# Reading side-chain swaps in an antibody against an AAA-ATPase-like domain-containing protein

Target, from Bacteroidales: MDCIVETPDYIYIFEFKLDGTADEALRQIEEKGYARPYESDERTLYKIGVSFSSQTGTIDGWKMQG

Starting antibody Fv: VH: QVQLKQSGPGLVQPSQSLSITCTVSGFTSKSYEDHWVRQSPGKGLEWLGVIFTDGSTDYNTPFTSRLSINKDNSKSQVFFKMNSLQSNDTAIYYCARDTQNFEDYETYWGQGTLVTVSA VL: DILLTQSPVILSVSPGERVSFSCRASQSINNNLHWYQQRTNGSPRLLIKYASESVDGIPSRFSGSGSGTDFTLSINSVESEDIADYYCQQDYYFPYTFGAGTKLELK

Backbone model:
């Protein structure tokens, strides 16, 4: 599941994983090419991988690249 | 108590393959990654690759053609295989598991496997 | 690949002295920088996570600081058991990379 948030100065690409890792989520952003539509965009682009725990029902990890 | 136990050590002839099994015990988190790292006098600590919980992998570019990491979750084992070894592959090889919970981030390392590639 | 440059190569200090280890990244890695200790014949041991966060079971004399490209590990009062090699490691991008290490020795 992905979510893209655009602001005047930034583009944030989120990917969420249940019982996975932030690295797995970031890898999926790369594999699916979610950043490609923005390769000539001048805004700063951040990729955010997020992991959820099914045991706690909360976010238990994240990593940002940009 | 988490333990990572590696098979080894090994003497390998040039061009042969290296196989190391890492057996994990005492680990309970569902969010983790298994990494392989080697250490040599010439290149120090060098990351080789990772296997994720779903079995997918990522390899350091110089090793993509000759490295294979697999696992058997039912046995809590991770398998490292590297082909076509040469003398500059002589190193101590480690498996390492990290938890991917940022509040409880921890890393656990195997004891290392000394691999010597004869000339 | 992200290059981590550690300095100095060797630190020689007396017991009880404060010592600092430097790690400089070739690009910003936010706080995705971890410090490891490796004693002779031992495996790496995590000392500091995310640049400055403490690790359970590690003596409080170890601390870390920095973000972005410039990171420091400190031991506020060196003990003889701290004789080891010290490495920084980044997990911002694959491939993970390590610095070349700093050897701590006692005078």
């Amino acid at each position: 599941m992905d979510c893209i948030v655009e602001t005047p100065d930034y583009i944030y690409i989120f990917e969420f994983k249940l019982d996975g890792t932030a690295d797995e989520a970031l890898r999926q952003i790369e594999e699916k090419g979610y950043a490609r539509p923005y390769e000539s965009d001048e805004r700063t682009l951040y990729k955010i991988g997020v992991s959820f725990s099914s045991q706690t029902g909360t976010i238990d990890g994240w990593k940002m690249q940009g | 108590q988490v333990q990572l136990k590696q098979s080894g050590p090994g003497l390998v002839q040039p061009s042969q393959s290296l196989s190391i099994t890492c057996t994990v015990s005492g680990f309970t988190s569902k969010s983790y990654e298994d990494h392989w790292v080697r250490q040599s006098p010439g290149k120090g600590l060098e990351w080789l690759g990772v296997i994720f919980t779903d079995g997918s992998t990522d390899y350091n570019t110089p090793f993509t053609s000759r490295l294979s990491i697999n696992k058997d979750n039912s046995k809590s084992q991770v398998f490292f295989k590297m082909n076509s070894l040469q003398s500059n592959d002589t190193a101590i090889y480690y498996c390492a598991r990290d938890t991917q919970n940022f509040e409880d981030y921890e890393t656990y390392w195997g004891q290392g496997t000394l691999v010597t590639v004869s000339a | 690949d992200i290059l981590l440059t550690q300095s100095p190569v060797i630190l020689s200090v007396s017991p009880g002295e404060r010592v600092s280890f430097s790690c400089r990244a070739s690009q910003s890695i936010n706080n995705n920088l971890h410090w490891y200790q490796q004693r002779t014949n031992g495996s790496p041991r995590l000392l500091i996570k995310y640049a400055s966060e403490s690790v359970d079971g590690i003596p409080s004399r170890f601390s870390g600081s920095g973000s972005g490209t410039d990171f420091t590990l400190s031991i506020n009062s060196v003990e003889s058991e701290d004789i080891a090699d010290y490495y920084c490691q980044q997990d911002y991008y694959f491939p993970y990379t390590f610095g070349a290490g700093t050897k701590l020795e006692l005078k």

The site spans the target's D19–T21 loop, a helix bearing D23, E24 and R27, strand residues Y46 and D60–Q65, and nearby Q55 and G66. Antibody residues are marked HC (heavy chain) or LC (light chain) and numbered sequentially along each chain; unmarked residues are the target's.

All structures and outcomes here are computed, not measured. Each mutant is built on and compared with the incumbent, the best design so far.

## HC E33A + LC Y96L

HC E33 hydrogen-bonds to T21 and lies against D23, despite their like charges. LC Y96 hydrogen-bonds to D23. Are these swaps likely to harm binding?

Result: Yes, likely very harmful. The complex cannot be modelled reliably, so new contacts are unknown. Neither replacement side chain can hydrogen-bond, which may explain the loss.

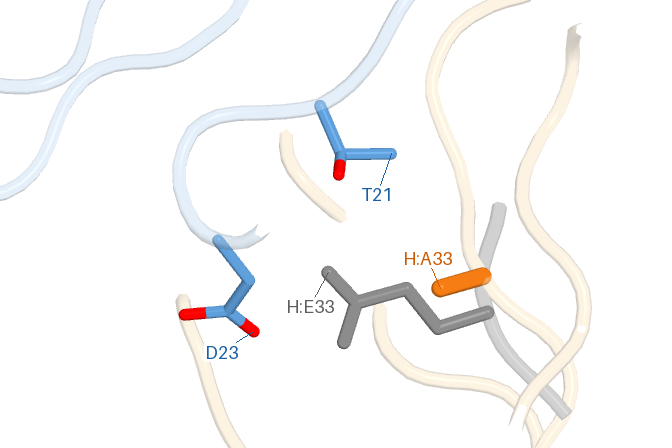
HC E33A near T21 and D23, with the old side chain gray, the new one orange and target residues blue. Throughout, dashed lines are the polar contacts of just the one model drawn; only those that persist from model to model count as bonds in the text.

## HC F52W + LC D91N

HC F52 rests against D23, E24 and R27, while LC D91 hydrogen-bonds to K63 through its backbone. Would these swaps strengthen the predicted grip?

Result: No, it weakens greatly, and no trustworthy binding arrangement emerges. Tryptophan may crowd the helix, or losing a negative charge near K63 may matter.

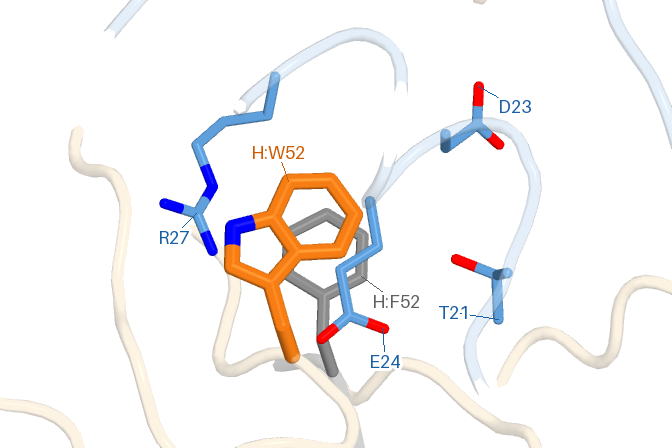
HC F52W with T21, D23, E24 and R27.

## LC Y92N

LC Y92, in CDR-L3, lies against Q65 and hydrogen-bonds to it and to the G66 backbone. With asparagine here, would you expect a stronger or weaker binder?

Result: Stronger, by prediction, and this becomes the incumbent. LC N92 keeps the backbone bond to Q65 and adds a bond to the M64 backbone. LC N30 and LC Y93 gain bonds to the backbones of M64 and G66 respectively, and LC D91 forms a salt bridge with K63, although HC T53 loses its bonds to E24. The smaller side chain may let the loop settle against the strand.

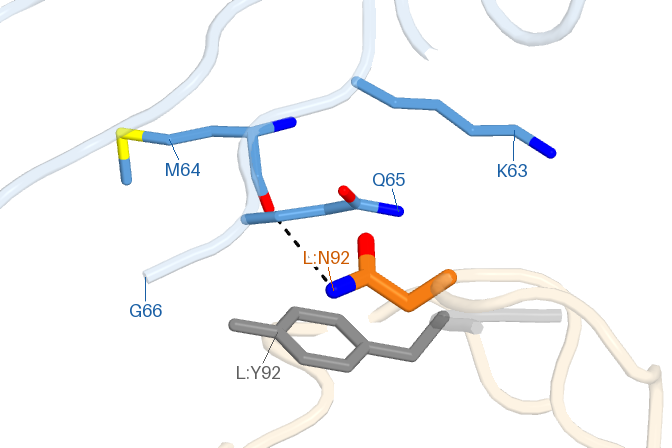
LC Y92N with K63, M64, Q65 and G66.

## LC Y93R

LC Y93 touches Q65 and hydrogen-bonds to the G66 backbone. Is arginine likely to harm binding?

Result: No, likely neutral, and the incumbent stays. Arginine still covers Q65, which may be enough, although the G66 bond and one between LC Y96 and K63 disappear.

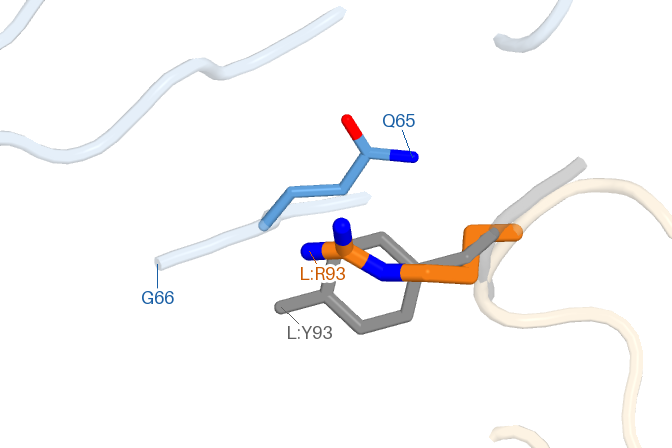
LC Y93R with Q65 and G66.

## LC N30F + LC Y93R

LC N30, in CDR-L1, hydrogen-bonds to the M64 backbone, and LC Y93 contacts Q65 and G66. Would this pair strengthen the predicted grip?

Result: Yes, and both swaps enter the incumbent. LC F30 lies across Y46, M64 and Q65, and LC R93 stays on Q65, though LC D91 loses its salt bridge and LC Y96 its bond to K63. Since LC Y93R alone is neutral, the gain probably comes from the new ring covering a partly hydrophobic patch.

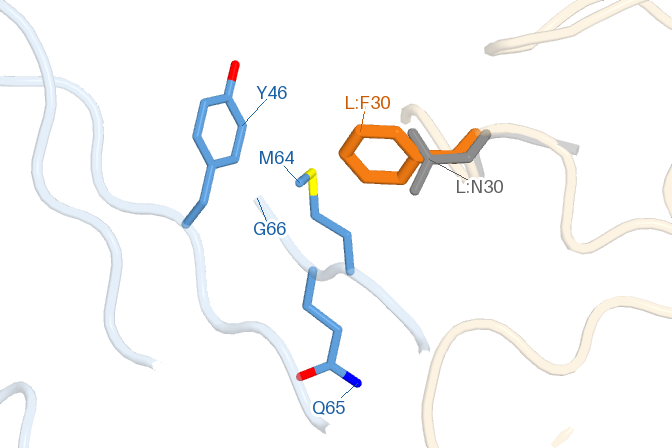
LC N30F with Y46, M64, Q65 and G66.

## LC F30M

LC F30 covers Y46, M64 and Q65. Would you expect methionine to give a stronger or weaker binder?

Result: Weaker, by prediction, so phenylalanine stays. Methionine reaches Y46 and M64 but not Q65, and the returning salt bridge between LC D91 and K63 does not compensate. A broad ring seems to suit this patch better than a flexible chain.

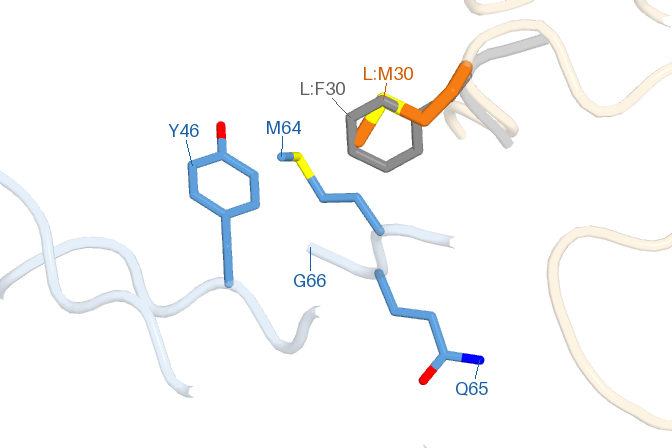
LC F30M with Y46, M64, Q65 and G66.

## HC T57S + HC F102I

HC T57 bonds to R27 through its backbone. HC F102, in CDR-H3, lies along I59–W62 and shares a backbone hydrogen bond with D60. Are these swaps likely to harm binding?

Result: No, likely beneficial, and both join the incumbent. HC I102 keeps the backbone bond and contacts D60–W62, while HC S57 only grazes R27. HC D58 gains a salt bridge with R27, and LC Y96 regains its bond to K63. Smaller side chains may allow closer seating, but neither swap can be credited alone.

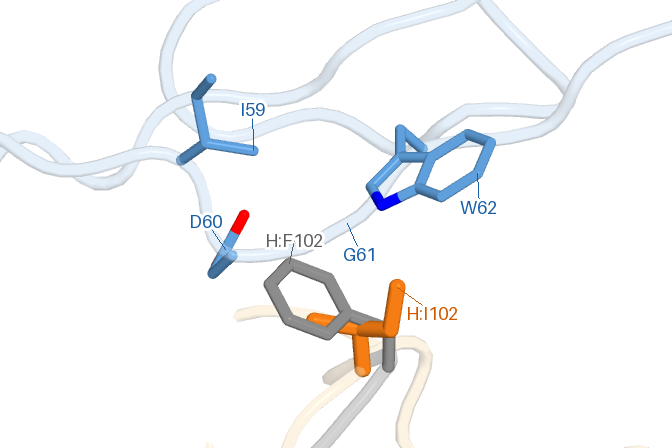
HC F102I with I59, D60, G61 and W62.

## HC N101S

HC N101 only brushes D60. Would serine strengthen the predicted grip?

Result: No, it stays roughly where it was, as does the incumbent. Serine also just brushes D60, and HC I102 loses its packing there. The position appears peripheral.

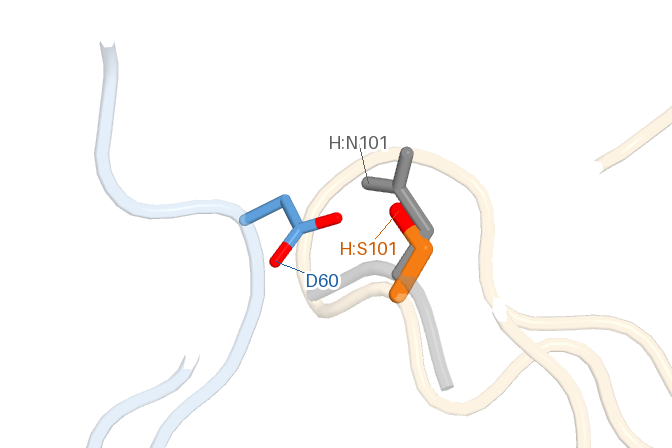
HC N101S beside D60.

## HC S56D + LC V55A

HC S56 hydrogen-bonds to R27; LC V55 has no lasting target contact. Would you expect a stronger or weaker binder?

Result: Neither; predicted binding is comparable, and the incumbent stands. HC D56 forms a salt bridge with R27, LC A55 stays clear of the target, and HC S31 loses its bond to the G20 backbone. The gain and loss may offset each other.

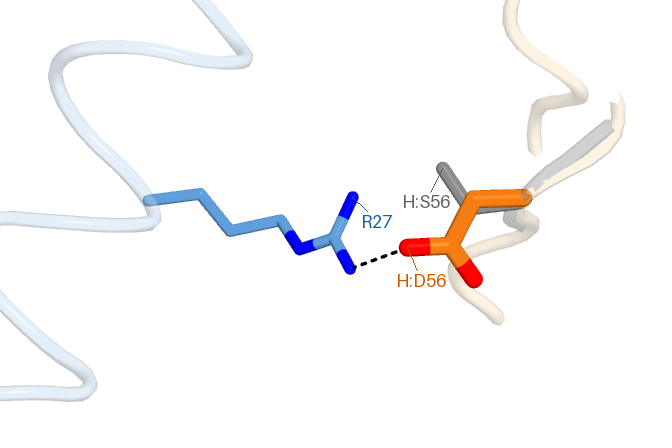
HC S56D beside R27.

## HC S56D + HC N101S

HC S56 bonds to R27, and HC N101 skims D60. Is this pair likely to harm binding?

Result: No, likely neutral, and neither swap is kept. The salt bridge forms again and HC S101 still skims D60, while HC F52 loses contact with D23. Pairing them reveals no added benefit.

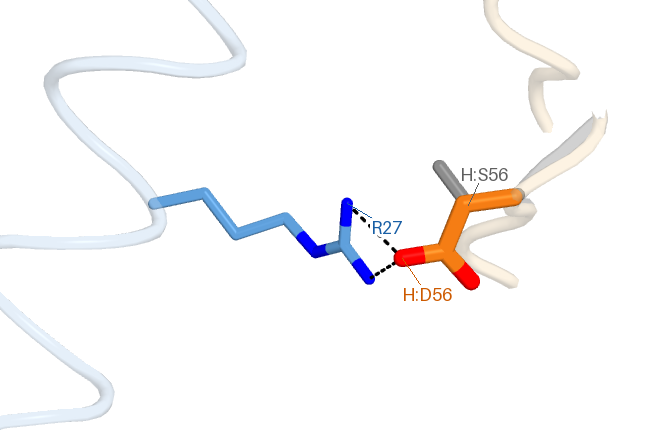
HC S56D beside R27.

## HC S56D

Here only HC S56, with its hydrogen bond to R27, changes. Would aspartate strengthen the predicted grip?

Result: No, it is about the same, so serine stays. The salt bridge forms, but HC F52 loses packing against D23 and HC I102 against D60. R27 already pairs with HC D58, so another acid may add little.

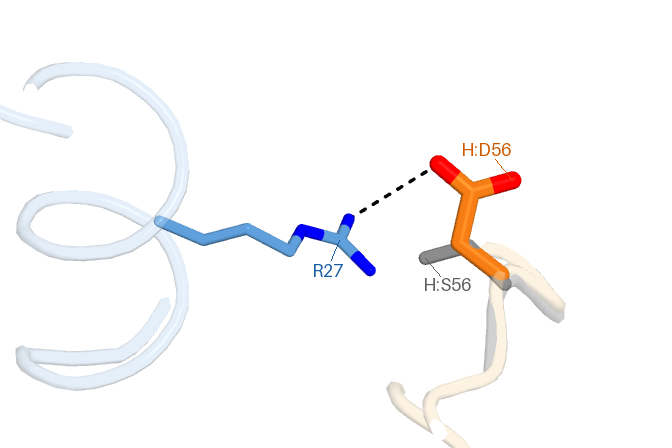
HC S56D beside R27.

## HC E33D + LC Y96D

HC E33 bonds to T21 and touches D23; LC Y96 bonds to D23 and K63. Would you expect a stronger or weaker binder?

Result: Much weaker, by prediction, and the incumbent holds. HC D33 touches T21 without bonding and sits near both D23 and E24, while LC D96 makes no stable contact. The salt bridge from HC D58 to R27 breaks, and new bonds to E24 and G66 do not compensate. Lost hydrogen bonds and charge repulsion are plausible causes.

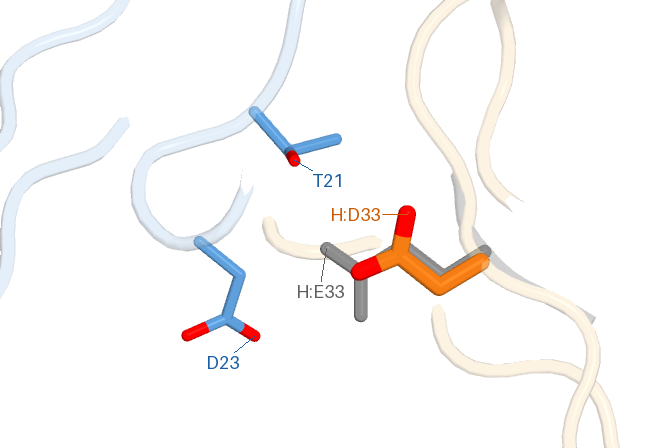
HC E33D with T21 and D23.

## HC F52Y + HC N101L

HC F52 rests on D23, E24 and R27, and HC N101 brushes D60. Are these swaps likely to harm binding?

Result: No, likely neutral, and neither is kept. Tyrosine preserves the helix contacts, presumably through its similar ring. Leucine settles against D60, while HC S31 loses its bond to G20.

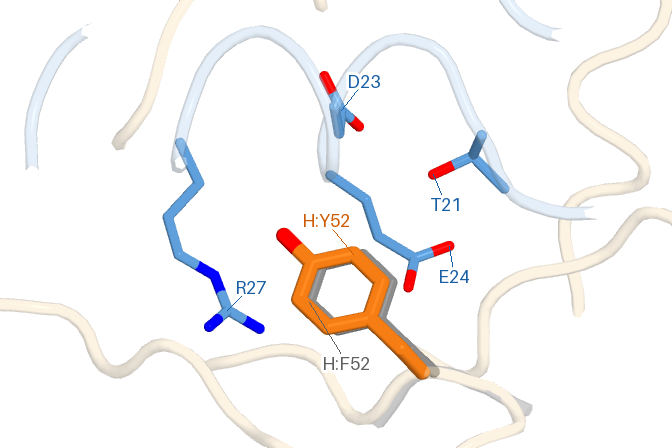
HC F52Y with T21, D23, E24 and R27.

## HC S31Y + LC D91W

HC S31 bonds to the G20 backbone, and the backbone of LC D91 bonds to K63. Would these swaps strengthen the predicted grip?

Result: No, it weakens, and the incumbent remains. HC Y31 trades G20 for contact and a hydrogen bond with D19; LC W91 keeps its backbone bond and leans on K63. The added contacts do not explain the decline, though bulk or the lost charge might.

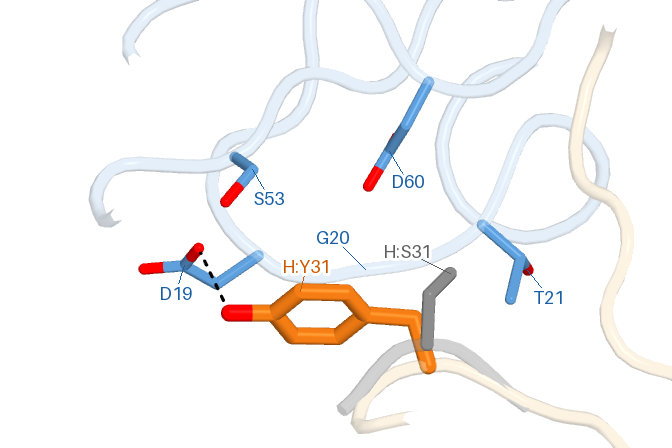
HC S31Y with target residues D19, G20, T21, S53 and D60.

## HC N101T + LC F94E

HC N101 grazes D60, and LC F94 lies against D23. Would you expect a stronger or weaker binder?

Result: Much weaker, by prediction, so both are dropped. HC T101 contacts D60, but LC E94 loses steady contact with the target. Bonds to G20 and K63 vanish as others form to E24 and G66. An acid near D23 is the likelier cause, since HC 101 tolerates other swaps, but it is not tested alone.

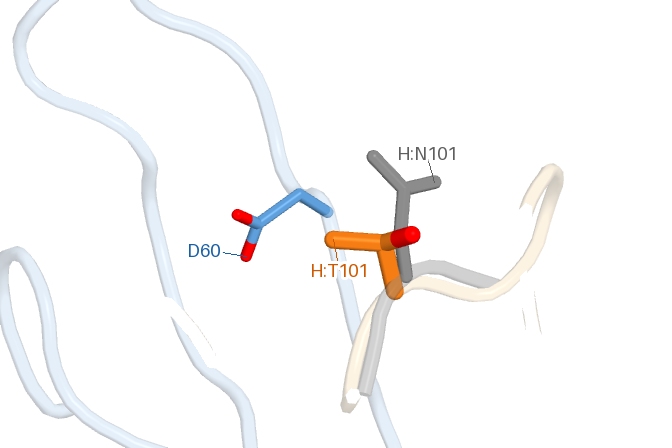
HC N101T beside D60.

## LC R93N

LC R93 lies against Q65. Is asparagine likely to harm binding?

Result: Yes, likely very harmful, so arginine stays. Asparagine still touches Q65, but LC F30 loses Y46 and Q65, and HC I102 loses W62. Tyrosine and arginine both serve here, suggesting that a large side chain helps hold the wider interface in place.

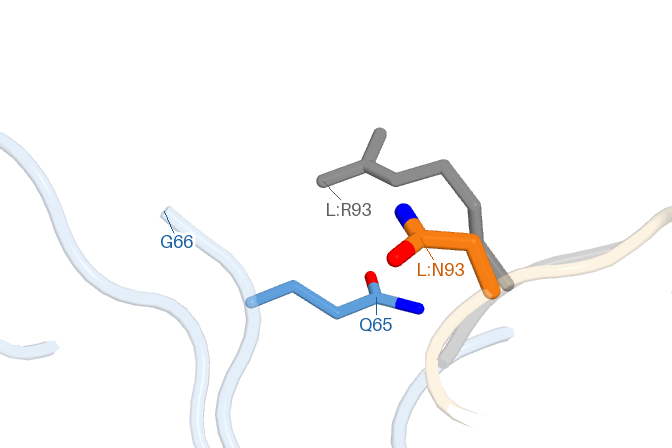
LC R93N with Q65 and G66.

## What this target wants

The best design carries HC T57S + HC F102I + LC N30F + LC Y92N + LC Y93R. It is predicted to bind far better than the start, with a confidently modelled interface.

Final sequence: VH: QVQLKQSGPGLVQPSQSLSITCTVSGFTSKSYEDHWVRQSPGKGLEWLGVIFTDGSSDYNTPFTSRLSINKDNSKSQVFFKMNSLQSNDTAIYYCARDTQNIEDYETYWGQGTLVTVSA VL: DILLTQSPVILSVSPGERVSFSCRASQSIFNNLHWYQQRTNGSPRLLIKYASESVDGIPSRFSGSGSGTDFTLSINSVESEDIADYYCQQDNRFPYTFGAGTKLELK

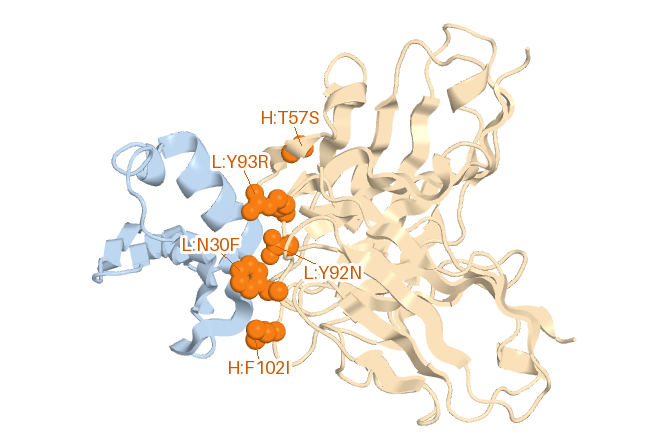
The final complex, with the target pale blue, the binder pale orange and side chains that differ from the start as orange spheres.

Along the target's strands, the predictions favor an aromatic ring at LC 30 over Y46 and M64, a small polar asparagine at LC 92 bonding to the M64 backbone, and a large side chain at LC 93 against Q65. Isoleucine at HC 102 suits D60–W62, though it is tested only alongside HC T57S.

Around the helix, they favor keeping HC E33 bonded to T21, LC Y96 bonded to D23 and K63, LC F94 against D23, and phenylalanine or tyrosine at HC 52. HC D58 supplies a charge partner for R27. Aspartate at HC 56 and the swaps tried at HC 101 offer no evident gain.

The predictions argue against asparagine at LC 93 and methionine at LC 30. From paired swaps only, they also warn against new acids near D23, removing the hydrogen-bonding groups at HC 33 and LC 96, tryptophan at HC 52, tyrosine at HC 31, and replacing LC D91.